User: How can an antibody grip a site where aromatic and aliphatic side chains lie among acidic groups and exposed backbone? The target is 2-amino-4-hydroxy-6-hydroxymethyldihydropteridine pyrophosphokinase from Bacteroidales.

Target sequence: MHTQDISVVLSLGSNCGDRERSVGEAMTWLSGILGDYMESEIYETLPVGHSGANYMNAVVSGSYPGSLSDLEMACKEYERSCGRDEESRREKRVPVDVDIVMADGEILRSRDYACSFFQQGYRQLTDNEKAGR

Starting antibody Fv: VH: EVQLQESGPSLVKPSQTLSLTCSVTGDSITNGLWSWIRKFPGNKLEYMGYIKNNGVTGYHPSLKSRISITRDTSKNQYYLQLNSVTTEDTATYYCASSYNFVWGAGTTVTVSS VL: DIVLTQSPATLSVTPGDSVSLSCRASQSVVRLLHWYQQKSHESPRLLIKYADKLESGIPSRFSGSGSGTDFTLSINSVETEDFGMYFCQQNFLPLATFGGGTKLEIK

Computed backbone of the complex, before any changes:
């Protein structure tokens, strides 16, 4: 039912530890809970403002049969389970971020949406949709 | 509609390799996450592992030394291999799609000499 | 790994009774908790997904509730076809886990 499922686009990033593995594991998590799942490759970016370590990033999309607030809570809990806490925030370490950038075609995080770390992956998803995937 | 069907032997001897095939129709196995699950006598379910849209696998830690999940995207099939089986591997084996919550009919495998 | 503990192990009831089955997770799974029914010699049948979403084709006497670590499957006015095994499952982590099950049987 379309009225019960929300279409989402999420941004993933990690700047510490085994960054690629962390992003890949988060993508695997999302691939098991989102319908019509699509993903970008994992790619490296400079941090915004060029301070701190480089990120590994990816963008994924799909449908979620719960509410947006439920998915936001799940993403926050996933981040916490991967080591995101007050100490990591203070030290500007991002074990993994999982952020909902778009929902049902609307941009929820306009600053993130505009950034190259999101657009690089998002472009891969929109190119795949045009190719009929 | 997505449909899954397991196939393979119903009887395997101890120490041999159990090999099963899951044939999928109605969706591509390159979409989402595809699983193997088994039910033991006594009604205990064990999630064995998965193969992801891009071919990456994950396995239950207790099985990691003996399990392999592979696929053939041109046939839209994915496979279970479980090496060095014992009678404790006697179970009904299911393939399943995680995001569609669809299970195959199951195939019962007995490990006996 | 996330351990799911179901209780009671067995629940004996008369048709027409209303019942609740419990599933507790060893850590938060938010709402990524699903309920299945399984009868002898059949595949598991999805009843409830994402804690409280009734699957299409499942009778409205089934409902789910809960969030975090504590979840409940409720059956309002049990019917004779409802007897069998009930399992909860989480997929908050990529390697899913199942509860040990609750057997619903006729008294």
């Amino acid at each position: 039912m379309h009225t019960q499922d929300i279409s989402v686009v999420l941004s993933l990033g990690s700047n510490c530890g085994d960054r690629e593995r962390s992003v890949g594991e988060a993508m695997t998590w999302l691939s098991g809970i989102l319908g019509d799942y699509m993903e970008s490759e994992i790619y490296e970016t400079l941090p915004v403002g060029h301070s701190g370590a480089n990120y590994m990033n990816a963008v994924v999309s799909g449908s979620y049969p719960g509410s947006l607030s439920d998915l936001e809570m799940a993403c926050k809990e996933y981040e916490r389970s991967c080591g995101r806490d007050e100490e990591s925030r203070r030290e500007k370490r991002v074990p993994v971020d999982v952020d909902i950038v778009m929902a049902d075609g609307e941009i929820l995080r306009s600053r993130d949406y505009a950034c190259s770390f999101f657009q690089q992956g998002y472009r891969q998803l929109t190119d795949n949709e045009k190719a009929g995937r | 509609e997505v449909q899954l069907q397991e196939s393979g032997p119903s009887l395997v001897k101890p120490s041999q390799t159990l090999s099963l095939t899951c044939s999928v129709t109605g969706d591509s196995i390159t979409n989402g996450l595809w699983s193997w699950i088994r039910k033991f006598p006594g009604n205990k379910l064990e999630y064995m592992g998965y193969i992801k849209n891009n071919g990456v696998t994950g396995y239950h830690p207790s099985l990691k030394s003996r399990i392999s999940i592979t696929r053939d995207t041109s046939k839209n099939q994915y496979y279970l291999q479980l090496n060095s089986v014992t009678t404790e591997d006697t179970a009904t084996y299911y393939c399943a799609s995680s995001y569609n919550f669809v299970w195959g009919a199951g195939t019962t495998v007995t490990v006996s000499s | 790994d996330i351990v799911l503990t179901q209780s009671p192990a067995t629940l004996s009831v008369t048709p027409g009774d209303s019942v609740s089955l419990s599933c507790r997770a060893s850590q938060s799974v938010v709402r990524l908790l699903h309920w299945y029914q399984q009868k002898s010699h059949e595949s598991p049948r999805l009843l409830i997904k994402y804690a409280d979403k009734l699957e299409s084709g499942i009778p409205s006497r089934f409902s789910g509730s809960g969030s975090g670590t504590d979840f409940t499957l409720s059956i309002n006015s049990v019917e004779t076809e409802d007897f069998g095994m009930y399992f909860c499952q989480q997929n908050f982590l990529p390697l899913a886990t199942f509860g040990g099950g609750t057997k619903l049987e006729i008294k």

Model: It must cover nonpolar surface while finding partners for the polar groups it buries. Every structure and outcome here is computed, not measured. Numbering runs sequentially along each chain, and each mutant is built on and compared with the incumbent, the best design so far.

User: Light-chain Asn91 in CDR-L3 grazes target Trp29, Gly32 and Ile33. What does Asn91Leu do?

Model: The modelled interface deteriorates. Leucine brushes only Ile33, while heavy-chain Lys52 loses its salt bridge to target Glu39 and light-chain Leu32 its packing on Trp29. Those losses suggest a shifted fit.

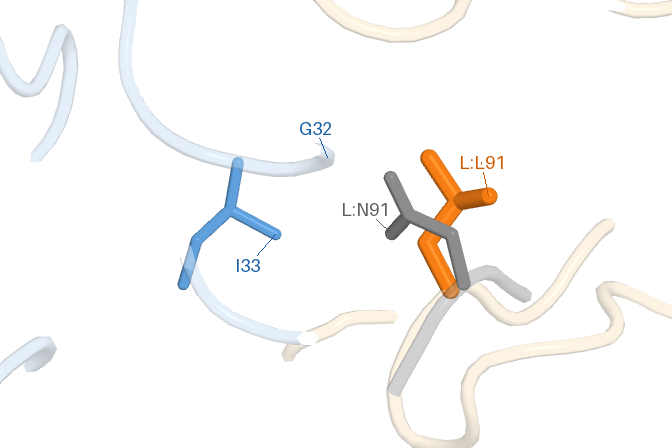
Light-chain Asn91Leu beside target Gly32 and Ile33, with the old side chain gray, the new orange and target residues blue. The close-ups each come from a single predicted structure, whose polar contacts are dashed; the text follows the consensus of the predictions, so the two can differ.

User: Heavy-chain Tyr99 in CDR-H3 rests against target Leu34 and Gly35. What about Tyr99His?

Model: It is predicted to be tolerated, without displacing the incumbent. Histidine only skims target Ser31, Gly32 and Leu34, so tyrosine's close packing seems dispensable.

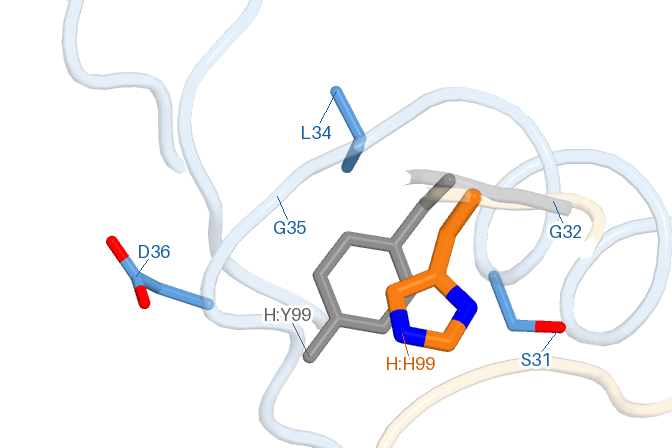
Heavy-chain Tyr99His with target Ser31, Gly32, Leu34 and Gly35.

User: Heavy-chain Leu33 covers target Gly32, and light-chain Leu32 meets target Trp29. What if Leu33Met and Leu32Asn come together?

Model: The pair is predicted to be damaging. Methionine only grazes target Thr28, Ser31 and Gly32, and asparagine Ile33 and Tyr64, although heavy-chain Lys52 gains a hydrogen bond to Thr28. Looser nonpolar packing may be responsible, but neither mutation can be blamed alone.

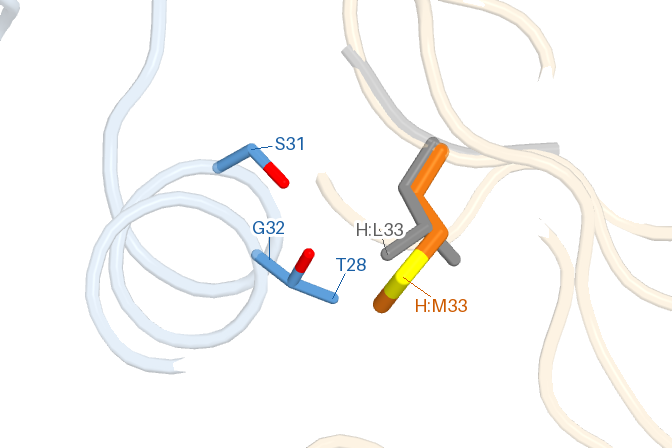
Heavy-chain Leu33Met with target Thr28, Ser31 and Gly32.

User: Light-chain Val30 in CDR-L1 sits against a target helix at Met73, Ala74 and Glu77. How does Val30Gly fare?

Model: The modelled interface deteriorates sharply. No reliable pose emerges, so new contacts are unknown. Removing the side chain may both leave a gap and loosen the loop.

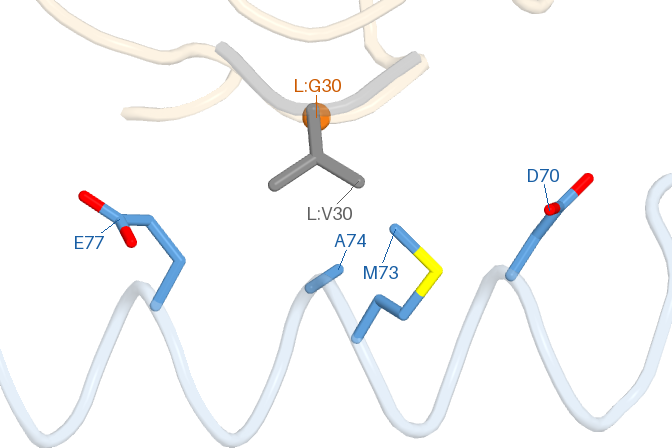
Light-chain Val30Gly, overlaid on the incumbent's pose, with target Met73, Ala74 and Glu77.

User: Heavy-chain Lys52 in CDR-H2 lies against target Thr28 and forms a salt bridge with Glu39. And Lys52Ile?

Model: It is predicted to be severely damaging. Isoleucine still meets Thr28 but cannot pair with Glu39. Heavy-chain Asn31 gains a hydrogen bond to the target's Tyr37 backbone, while light-chain Leu32 loses its packing on target Trp29. The missing charge pair is the likeliest cause.

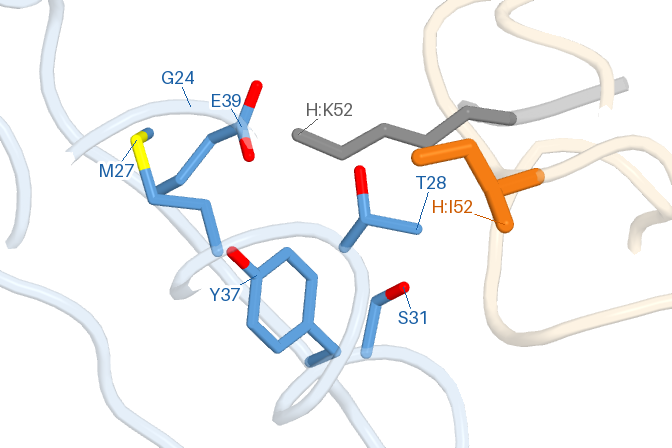
Heavy-chain Lys52Ile with target Thr28, Tyr37 and Glu39.

User: Light-chain Phe92 in CDR-L3 nestles against target Trp29, Glu77 and Tyr78, and its backbone hydrogen-bonds to Trp29. What follows from Phe92Asp?

Model: The modelled interface deteriorates greatly, and the antibody cannot be placed with confidence. A short carboxylate probably suits this aromatic patch poorly and may be repelled by Glu77.

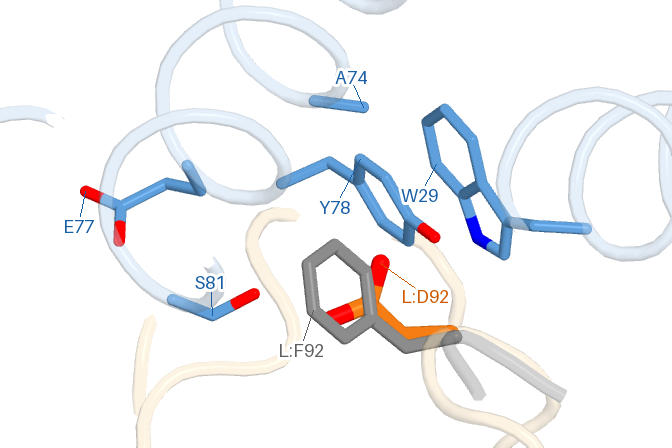
Light-chain Phe92Asp with target Trp29, Glu77 and Tyr78.

User: Next door, light-chain Leu93 just reaches target Trp29. What does Leu93Met do?

Model: It is predicted to be advantageous, and this mutant becomes the incumbent. Methionine lightly touches target Trp29, Tyr78 and Ser81, and heavy-chain Tyr99 gains packing on target Pro65. A flexible side chain may fit this edge better, though such faint contacts explain little.

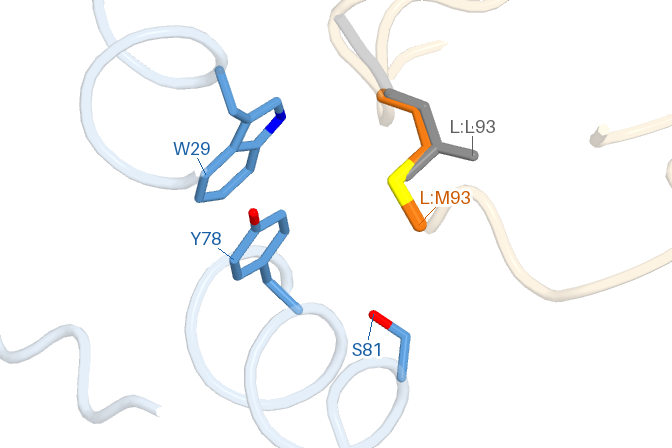
Light-chain Leu93Met with target Trp29, Tyr78 and Ser81.

User: Heavy-chain Tyr99 now lies across target Ile33, Leu34, Gly35 and Pro65. What about Tyr99Asp?

Model: The modelled interface deteriorates, so tyrosine stays. Aspartate packs only against target Gly32, while heavy-chain Lys52 adds contact with target Met27. Since histidine is tolerated with little packing, the likely cost is a negative charge near nonpolar groups and backbone carbonyls.

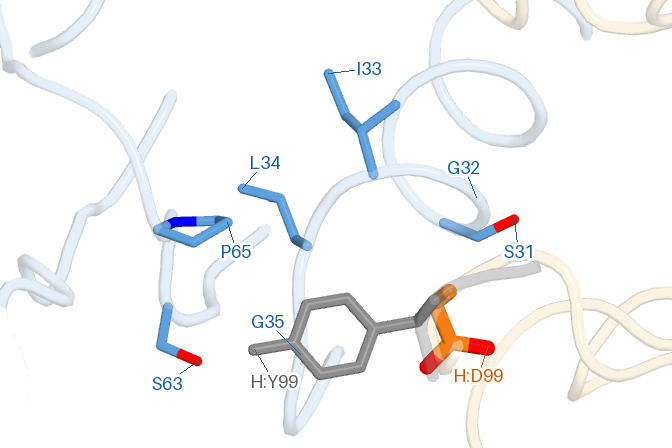
Heavy-chain Tyr99Asp with target Gly32, Ile33, Leu34, Gly35 and Pro65.

User: Heavy-chain Lys52 touches target Thr28 and Ser31 and pairs with Glu39; light-chain Arg31 packs and pairs with target Asp70. How do Lys52Arg and Arg31Lys fare together?

Model: The modelled interface improves, and both are carried forward. The new arginine keeps the Glu39 salt bridge, lies against target Met27 and Thr28, and hydrogen-bonds to Thr28 and Tyr37. The new lysine preserves the Asp70 contacts. Heavy-chain Tyr99 loses packing on target Pro65, and light-chain Phe92 on target Ala74. Arginine's extra hydrogen-bond donors plausibly help, but neither mutation is tested alone.

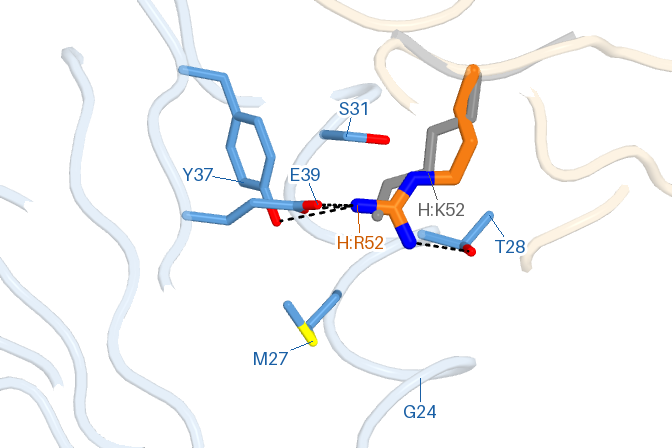
Heavy-chain Lys52Arg with target Met27, Thr28, Tyr37 and Glu39.

User: Light-chain Lys53 in CDR-L2 skims target Pro65 and Gly66. What happens with Lys53Ile?

Model: This mutation is predicted to be advantageous and joins the incumbent. Isoleucine skims the same residues, and heavy-chain Tyr99 loses packing on target Ile33, so the contacts do not explain the gain. Perhaps an uncharged side chain is easier to shield from water here.

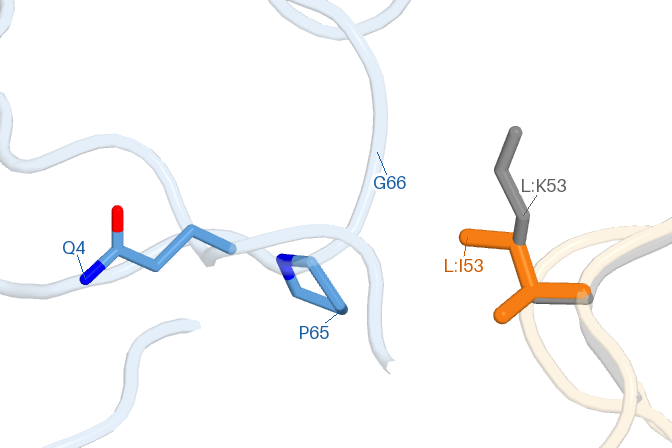
Light-chain Lys53Ile with target Gln4, Pro65 and Gly66.

User: Light-chain Leu32 in CDR-L1 leans on target Trp29. And Leu32Val?

Model: The modelled interface holds level, and the incumbent stays. Valine only brushes target Ile33 and Ala74. Light-chain Tyr50, Phe92 and Met93 gain packing on target Ile33, Ala74 and Tyr78 respectively, while light-chain Pro94 loses it on target Thr28 and Trp29. Gains and losses seem to cancel.

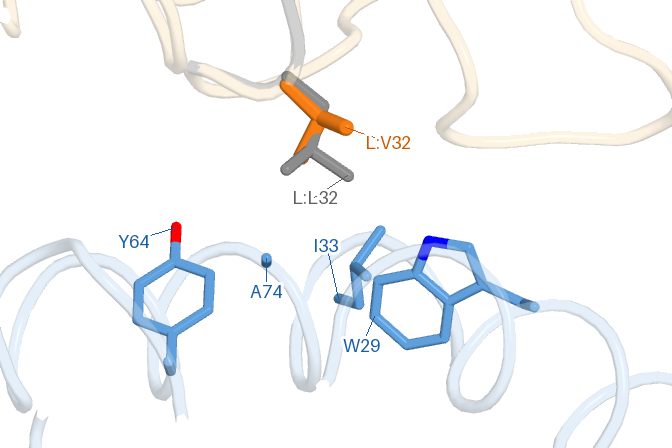
Light-chain Leu32Val with target Trp29, Ile33 and Ala74.

User: Light-chain Val30 still meets target Met73, Ala74 and Glu77. What does Val30Ala do?

Model: It is predicted to be tolerated, but is not adopted. Alanine retains Ala74 and Glu77, light-chain Lys31 takes over Met73, and light-chain Asp52 comes near the like-charged target Asp70. Compared with glycine, a methyl group apparently suffices for packing or for steadying the loop.

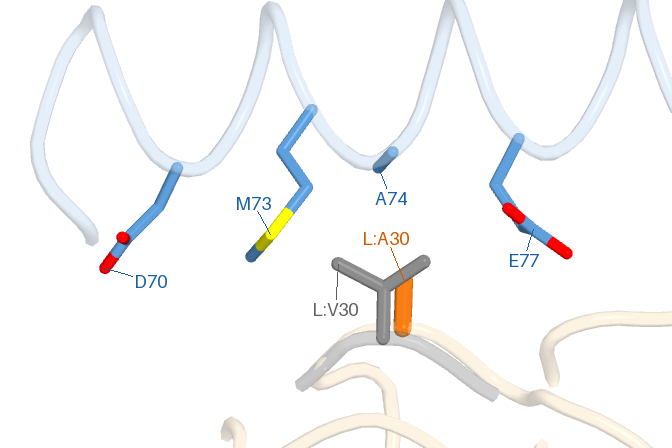
Light-chain Val30Ala with target Asp70, Met73, Ala74 and Glu77.

User: Heavy-chain Tyr99 now hydrogen-bonds to target Asp5 and covers Leu34 and Gly35. What about Tyr99Trp?

Model: The modelled interface is about as good, so tyrosine remains. Tryptophan spans target Ile33, Leu34 and Gly35 and trades the Asp5 bond for a backbone-to-backbone hydrogen bond with target Gly32. Light-chain Leu32 also reaches Ile33. Aromatic rings of varied size seem acceptable here.

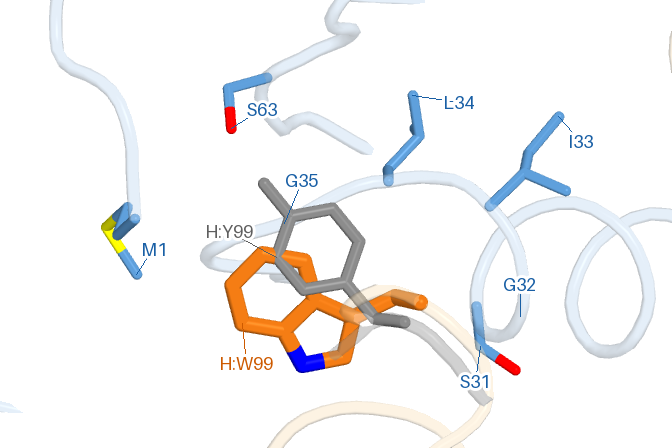
Heavy-chain Tyr99Trp with target Gly32, Ile33, Leu34 and Gly35.

User: Heavy-chain Asn54 in CDR-H2 hydrogen-bonds to target Glu39. How does Asn54His fare?

Model: The swap is predicted to be tolerated, leaving the incumbent in place. Histidine keeps that bond, heavy-chain Asn53 gains packing on Glu39, and light-chain Leu32 on target Ile33. One donor probably just replaces another.

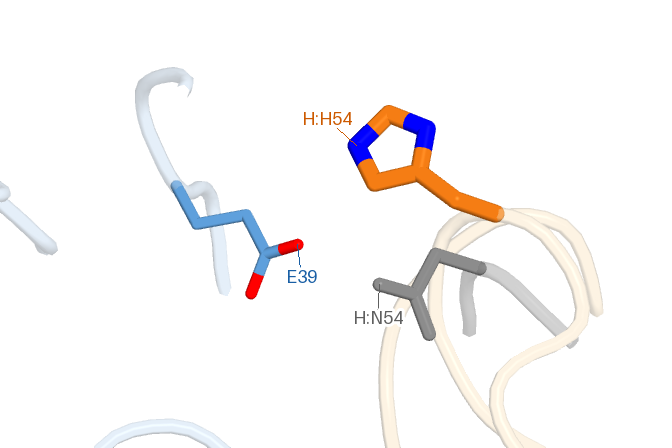
Heavy-chain Asn54His with target Glu39.

User: Heavy-chain Asn54 still bonds to target Glu39. Light-chain Tyr50 hydrogen-bonds to the target's Ile33 backbone and rests on Tyr64 and Pro65. What of Asn54Arg with Tyr50Trp?

Model: Together they are predicted to be tolerated, and neither is kept. Arginine forms a salt bridge with Glu39 and touches target Glu41; tryptophan covers Ile33, Tyr64 and Pro65 without tyrosine's hydrogen bond. Nearby packing grows, but heavy-chain Ser98 loses its bond to the target's Gly32 backbone. The new contacts may merely offset the lost hydrogen bonds.

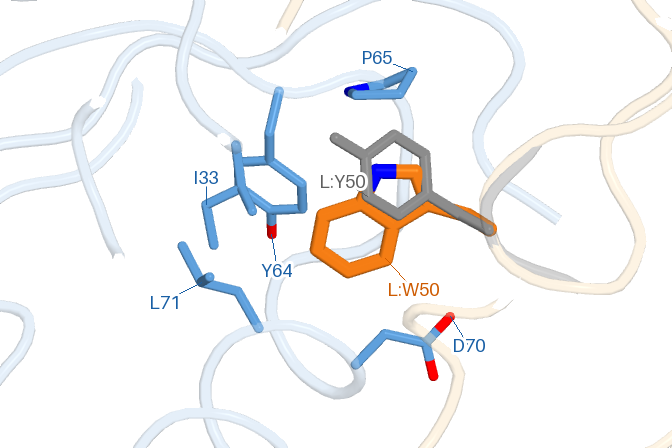
Light-chain Tyr50Trp with target Ile33, Tyr64 and Pro65.

User: Light-chain Val30 contacts target Met73, Ala74 and Glu77, and light-chain Lys31 pairs with target Asp70. What do Val30Thr and Lys31Tyr do together?

Model: The modelled interface deteriorates, and the incumbent stands. Threonine keeps valine's contacts, while tyrosine touches Asp70 without a salt bridge. Gains elsewhere, including a backbone hydrogen bond from light-chain Asn91 to target Trp29, do not compensate. The lost charge pair is a plausible cause, but burying threonine's hydroxyl could also matter.

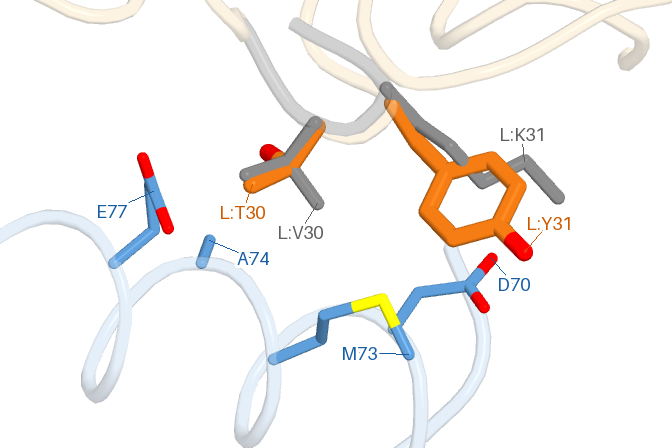
Light-chain Val30Thr and Lys31Tyr with target Asp70, Met73, Ala74 and Glu77.

User: Which design is best overall?

Model: The one carrying heavy-chain Lys52Arg and light-chain Arg31Lys, Lys53Ile and Leu93Met. Its interface is confidently predicted and improves greatly on the starting model.

Final sequence: VH: EVQLQESGPSLVKPSQTLSLTCSVTGDSITNGLWSWIRKFPGNKLEYMGYIRNNGVTGYHPSLKSRISITRDTSKNQYYLQLNSVTTEDTATYYCASSYNFVWGAGTTVTVSS VL: DIVLTQSPATLSVTPGDSVSLSCRASQSVVKLLHWYQQKSHESPRLLIKYADILESGIPSRFSGSGSGTDFTLSINSVETEDFGMYFCQQNFMPLATFGGGTKLEIK

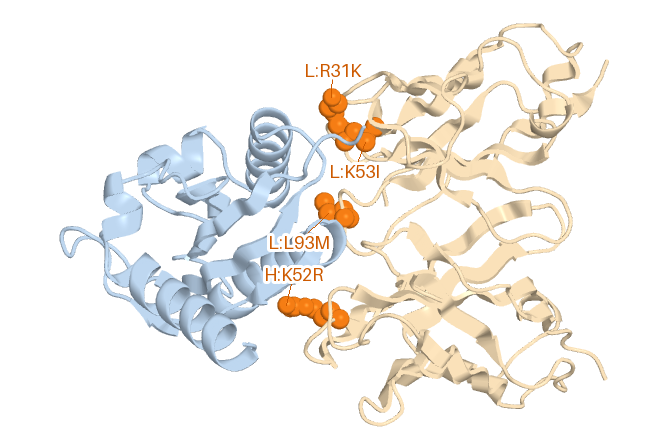
The final complex, with the target pale blue, the binder pale orange and side chains that differ from the start as orange spheres.

User: What does this target want from a binder?

Model: The predictions favor nonpolar packing flanked by positive charges: arginine or lysine at heavy-chain 52 for target Glu39, and at light-chain 31 for target Asp70. Arginine at the former with lysine at the latter is the preferred combination. They favor phenylalanine at light-chain 92 near target Trp29 and Tyr78, and a small nonpolar side chain at light-chain 30 against target Ala74.

Heavy-chain 99 accepts various aromatic rings, and heavy-chain 54 various hydrogen-bond donors. At the edges, methionine at light-chain 93 and isoleucine at light-chain 53 are favored despite faint contacts.

The predictions argue against removing the charge at heavy-chain 52, placing glycine at light-chain 30, or putting aspartate at light-chain 92 or heavy-chain 99. Less certainly, since the evidence comes from paired mutations, they discourage giving up the salt bridge to target Asp70, or combining methionine at heavy-chain 33 with asparagine at light-chain 32.